Designing an antibody against steroid Delta-isomerase

This site on steroid Delta-isomerase from Actinomycetes poses a problem of mixed chemistry. Aromatic rings, prolines and a methionine lie near loops bearing acidic side chains. A binder has to cover the nonpolar surface while leaving the polar groups either a partner or access to water.

The target sequence is: MTQKIRDTIERYVELVGSGPTQGIVDLYTEDATVEDPIGTPLRRGHEAIREFYSVFESLDRSTELRTDTVRIAGNHAAFMFDVVTVHGDQRFTVTPIDVMEFDEDGRIVRMRAYWNPEQDMRAEPA

The starting antibody Fv is: VH: QVQLVQSGAEVKKPGASVKVSCKASGYGIVDLLANWVRQAPGQGLEWMGEIFIESGETYYDEKFQGRVTMTRDTSISTAYMELSRLRSDDTAVYYCARLVFQNMQFHEYWGQGTTVTVSS VL: DIQMTQSPSFLSASVGDRVTITCRASQSIKKYLAWYQQKPEKAPKRLIYKASYLDSGVPSRFSGSGSGTEFTLTISSLQPEDFATYYCQQEVKTPLTFGQGTKLEIK

Modelled complex:
């Protein structure tokens, strides 16, 4: 169970960086929810989740899991990772804390991302 | 939804300075970068420089180095461009263009432009 | 500095025509090229970023392609509202230079 969850977390972070979008969607159960960032409308089911993650498709992006931050308790986990986007002479960095619930097969049932765009996004020269 | 409003037209004499403001308004925006672009009458677009809003770091085209200063006041979402030692060939419309983050996407908005006329 | 050269500088066309505007960079800019439309007495409006991605609300008749040093803007079926001046801009290295512009007129 714990190894299934760790494998899912590692795969999730990789897919956010590289795609494809359907690979991310496939990590979720069919009635799963995403709230990202916290305070925005809840997205339920694969179609809404696909629409949300499709925003990454035009971005030159990379991700890195902060492996020392991963905490797994029962069917729950929390972790931090970096999302870096490059656009020409600009670099943008977001470092969310994701909190996830999993089913018996290690698929994501519920995802909540803790970050504040005004405080947790940095823009700098590339 | 997001609006950039620039300060009004200016008439200046050679040797003076001008400071143009560019205020961003809108809900749920994160202001990332401002670019300043000018356009002389009948001419093309000329990039002048950029300022990163959080850090205040600036990069200028060399032709304006020493005469241009770009600043911002984050408390009122306003970017500024000041051009000193004005010459008649500085007569142009000065545009502010801002990159913002909103609704999980990056957006670029332009101000309406500020006409600066330099004449004796 | 990276020099951006557009061709043609001037183009006359009829509604319904397919038009193509070319932009060349003096050195590789990868895919970091934007296309802008400017109508008289108006601010520029970005149409395309990163060579080929349409900006929000831009009609699908606009398309962009290219990488490295050569880039193309295509309008597949010209509409009356498309008569304007078009600029490319490289976004890889400051100064973020523009091309000299292409004025598109109705024939």

Every binding outcome here is a prediction drawn from a computed structure, and neither has been measured. Antibody residues are marked HC for the heavy chain or LC for the light chain, and unmarked residues belong to the target. Numbering runs sequentially along each chain and follows no antibody scheme. Each variant is compared with the working design, the best one so far.

What does HC M104Y do in CDR-H3? Computed binding goes down sharply. HC Met104 rests against the target's Phe52 and Trp115. Tyrosine keeps both, reaches Phe56 and hydrogen bonds to Asp36 and Trp115, but other HC residues lose contacts with Pro117, Glu118 and Ala123. The rigid ring may fit only by displacing its neighbours, and methionine stays.

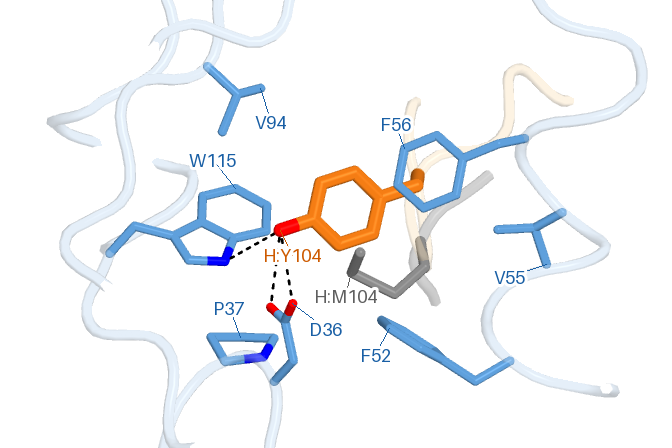
HC M104Y is shown near Asp36, Phe52, Phe56 and Trp115, with the old side chain gray, the new one orange and target residues blue. Only one of the repeated predictions is pictured each time, with dashes for its possible hydrogen bonds; the discussion ignores those that don't recur across predictions.

How does LC K50V fare in CDR-L2? It is predicted to bind worse. LC Lys50 forms a salt bridge with Asp60 and a hydrogen bond to the backbone of Ser58. Valine, short and uncharged, can form neither and finds no lasting contact, so lysine is kept.

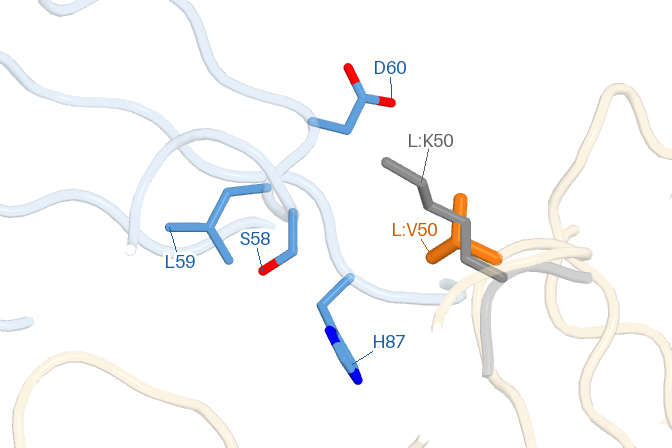
LC K50V is shown with target Ser58, Leu59, Asp60 and His87.

What follows from LC Y32D in CDR-L1? This variant scores below the working design and is set aside. LC Tyr32 hydrogen bonds to Asp60 and lies against His87 and Gly88. Aspartate holds none of these contacts, probably because it lacks the reach and shares the charge of Asp60. Several HC contacts also shift.

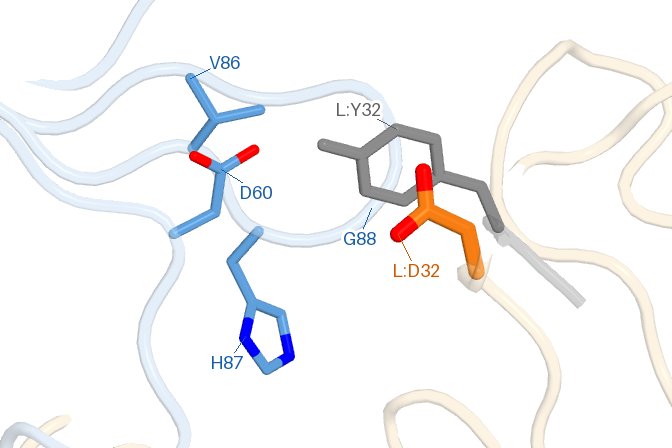
LC Y32D is shown with target Asp60, His87 and Gly88.

What about LC L96Y in CDR-L3? Computed binding goes up, and the substitution is carried forward. Leucine sat against Asp89, whereas tyrosine only grazes Asp89 and Gln90, so the benefit may be indirect. HC Glu50 loses its close approach to the like-charged Asp89 and hydrogen bonds to Gln90, while HC Leu33 reaches Phe92. These changes seem to outweigh a lost backbone hydrogen bond between LC Glu91 and Asp89.

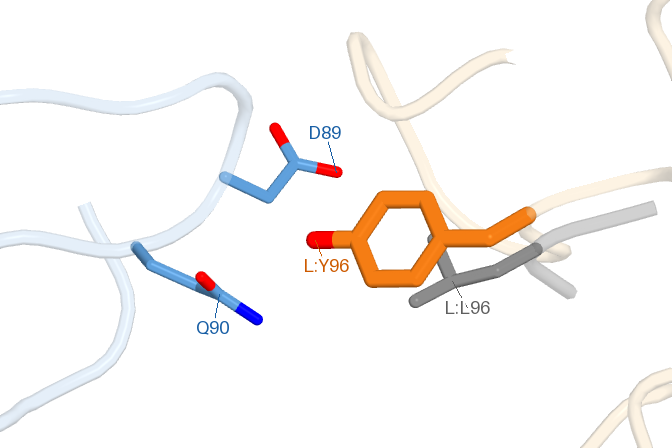
LC L96Y is shown with target Asp89 and Gln90.

How does CDR-H1 respond to HC V30Y? The variant is expected to be a much weaker binder. HC Val30 fits against Pro117 and Glu118, but with tyrosine the complex cannot be modelled reliably. Crowding by the larger ring is plausible, though there are no dependable contacts to confirm it. Valine stays.

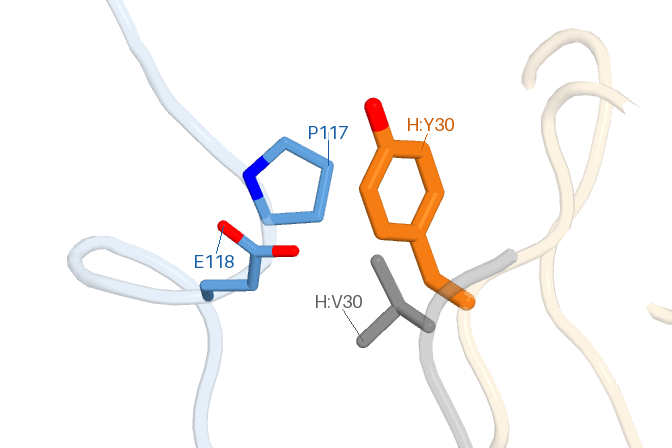
HC V30Y is shown with target Pro117 and Glu118.

What happens when HC E50Y, HC L99D, LC Y32W and LC Y53F come together? The variant scores far below the working design, and none is kept. Previously, HC Glu50 bonded to Gln90, HC Leu99 in CDR-H3 touched Phe92, LC Tyr32 bonded to Asp60, and LC Tyr53 in CDR-L2 lay against Ser58. The new binding arrangement is too uncertain to read. A charge beside Phe92 or the loss of hydrogen bonds could be costly, but no single substitution can be blamed.

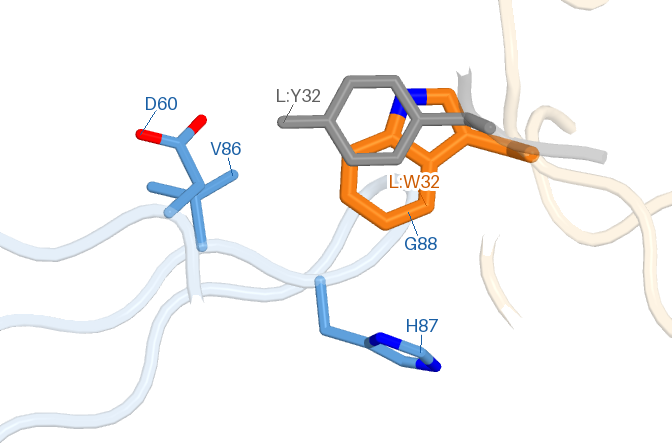
LC Y32W is shown with target Asp60, His87 and Gly88.

What comes of pairing HC L33I in CDR-H1 with HC F106R in CDR-H3? The pair is predicted to bind better and joins the working design. Isoleucine keeps leucine's contacts with Gln90 and Phe92. Arginine retains Phe92 but trades Leu59 and Met121 for a hydrogen bond to Thr85. LC Tyr96 now hydrogen bonds to Asp89, although HC Glu50 is again near that acid. This variant alone cannot show which substitution helps.

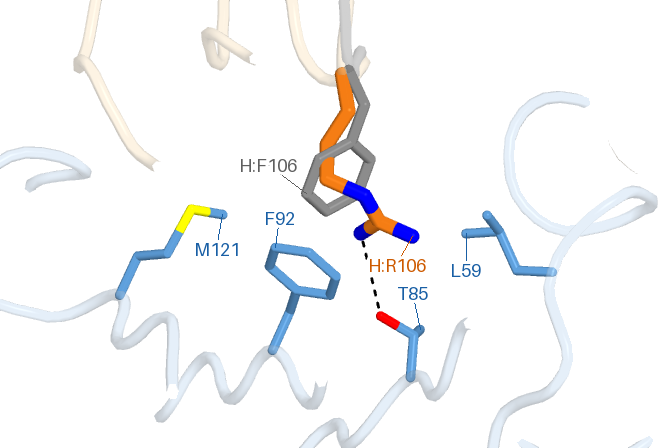
HC F106R is shown with target Leu59, Thr85, Phe92 and Met121.

How do HC E57Y, HC F101V, HC R106M and LC Y49T perform as a set? Computed binding goes down, so all are dropped. HC Tyr57 in CDR-H2 still meets Pro125, and HC Met106 touches Phe92 and Met121 without the Thr85 bond. In CDR-H3, shrinking HC Phe101 to valine gives up Trp115, while replacing the framework residue LC Tyr49 removes a hydrogen bond to Ser58. Shorter reach at these two positions is a likely cause, though neither is tested alone.

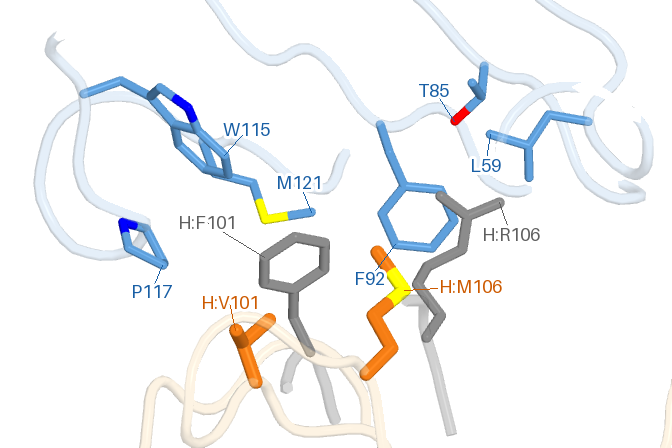
HC F101V and HC R106M are shown with target Thr85, Phe92, Trp115, Pro117 and Met121.

What is the effect of HC F52L with LC Y53W? This variant is predicted to bind far worse and is discarded. HC Phe52 in CDR-H2 spans Ala123, Glu124 and Pro125, while leucine touches only Gln90. HC Leu32 also loses Ala123. LC Trp53 keeps Ser58 and adds the target's Glu57. Losing the ring that covers the target strand seems the likelier cause, but tryptophan may contribute.

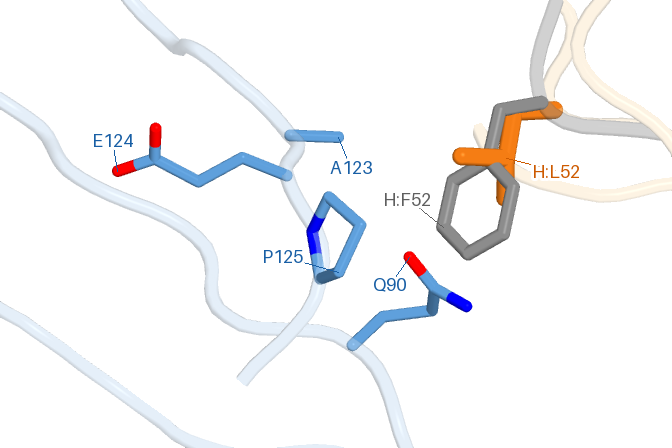
HC F52L is shown with target Gln90, Ala123, Glu124 and Pro125.

Where does HC Q105R in CDR-H3 leave the design? It scores about level, and the working design keeps glutamine. Both side chains lean on Val55, and the added charge finds no partner, which may explain the lack of change.

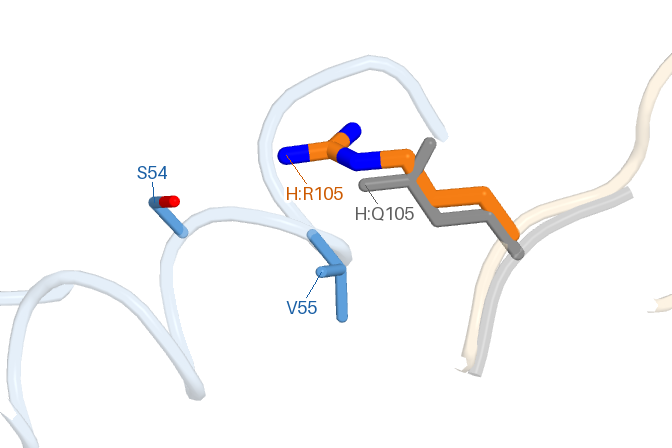
HC Q105R is shown with target Ser54 and Val55.

What does the reversal HC R106F do? Computed binding is essentially unchanged, so arginine remains. Phenylalanine keeps Phe92 and exchanges the Thr85 hydrogen bond for contact with Leu59, while LC Tyr96 gains a bond to Gln90. Since either residue serves here, HC L33I probably accounts for the earlier paired gain.

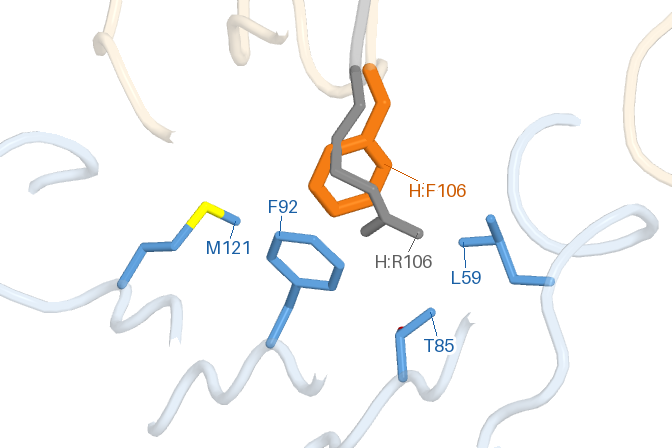
HC R106F is shown with target Leu59, Thr85, Phe92 and Met121.

What if HC F52Y, HC Q105R, HC R106F and LC V92N are combined? The result is expected to be a stronger binder and becomes the working design. HC Tyr52 covers the same strand, HC Arg105 stays on Val55, and HC Phe106 gives up Thr85 to lie against Leu59, Phe92 and Met121. LC Asn92 in CDR-L3 preserves valine's backbone hydrogen bond with Asp89. LC Tyr96 bonds to Gln90, and HC Glu50 no longer sits close to Asp89. The substitutions at HC 105 and 106 were each neutral alone, so the gain may come from the other two or from the combination.

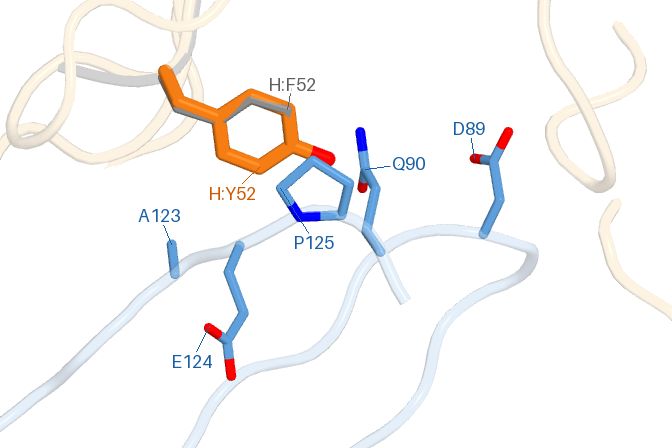
HC F52Y is shown with target Ala123, Glu124 and Pro125.

How does a variant with HC V30T, HC Y52F, HC R105K and LC K93R compare? It is predicted to bind about equally well and is not adopted. HC Thr30 keeps valine's contacts and adds a hydrogen bond to Glu118. HC Phe52 and HC Lys105 retain their predecessors' partners, and LC 93 in CDR-L3 only brushes Asp89 with either side chain. HC Glu50 approaches Asp89 again, so small effects may cancel.

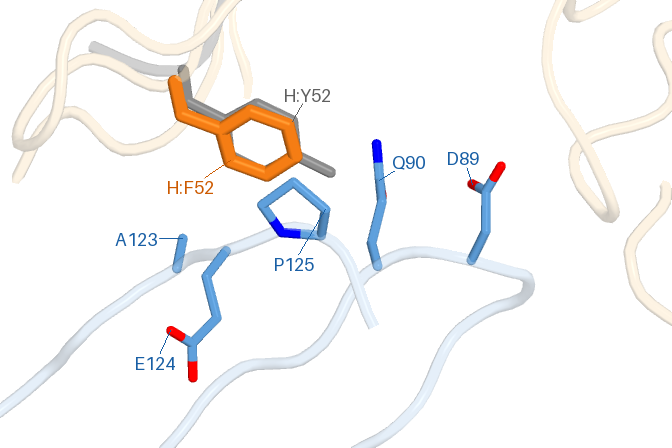
HC Y52F is shown with target Ala123, Glu124 and Pro125.

What results from HC V100I, HC H107N, LC E91D and LC N92D? The variant scores below the working design and is rejected. The two CDR-H3 positions make no stable target contact before or after. LC Asp91 still hydrogen bonds to His87, and LC Asp92 keeps the backbone bond with Asp89, but LC Tyr96 loses its bonds to Asp89 and Gln90. Extra negative charge near Asp89 may unsettle CDR-L3, although the substitutions are not separated.

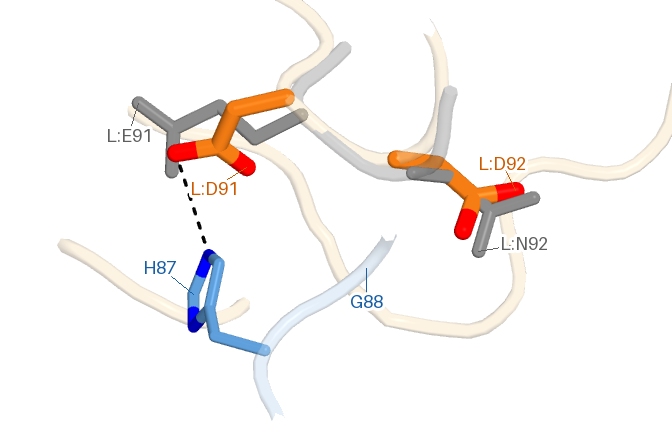
LC E91D and LC N92D are shown with target His87 and Gly88.

The best design overall carries HC L33I, HC F52Y, HC Q105R, LC V92N and LC L96Y. It is predicted to bind far better than the start, and its interface is modelled with confidence.

Its sequence is: VH: QVQLVQSGAEVKKPGASVKVSCKASGYGIVDLIANWVRQAPGQGLEWMGEIYIESGETYYDEKFQGRVTMTRDTSISTAYMELSRLRSDDTAVYYCARLVFQNMRFHEYWGQGTTVTVSS VL: DIQMTQSPSFLSASVGDRVTITCRASQSIKKYLAWYQQKPEKAPKRLIYKASYLDSGVPSRFSGSGSGTEFTLTISSLQPEDFATYYCQQENKTPYTFGQGTKLEIK

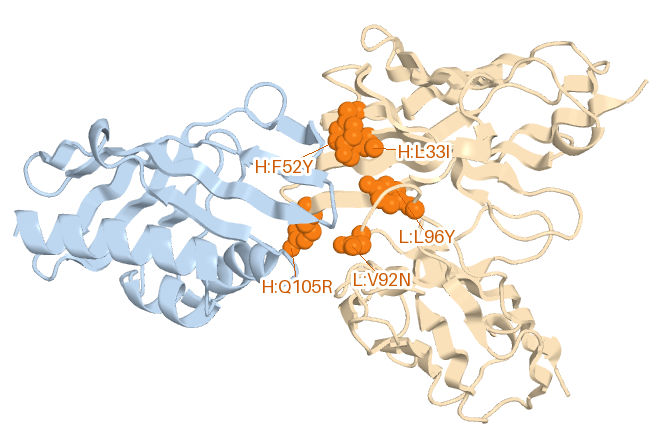
The final complex is shown with the target pale blue, the binder pale orange and side chains that differ from the start as orange spheres.

The predictions favor a heavy chain that covers the target's nonpolar surface. HC Leu32, HC Ile33, HC Leu99 and HC Phe106 gather around Phe92, while HC Phe101 and the flexible HC Met104 meet Trp115. HC 52 appears to need an aromatic ring, phenylalanine or tyrosine, against Ala123 through Pro125. HC 30 suits a small branched side chain. There is more freedom at HC 105, which accepts long polar residues, and at HC 106, which also takes arginine.

From the light chain, the predictions favor polar partners with enough reach: LC Lys50 and LC Tyr32 for Asp60, LC Tyr96 for Asp89 and Gln90, and probably LC Tyr49 for Ser58 and LC Glu91 for His87. They disfavor tyrosine at HC 30 or HC 104 and the removal of either partner of Asp60. With less certainty, because these substitutions came in groups, they also argue against shrinking the rings at HC 52 and HC 101 or adding acids near Phe92 and Asp89.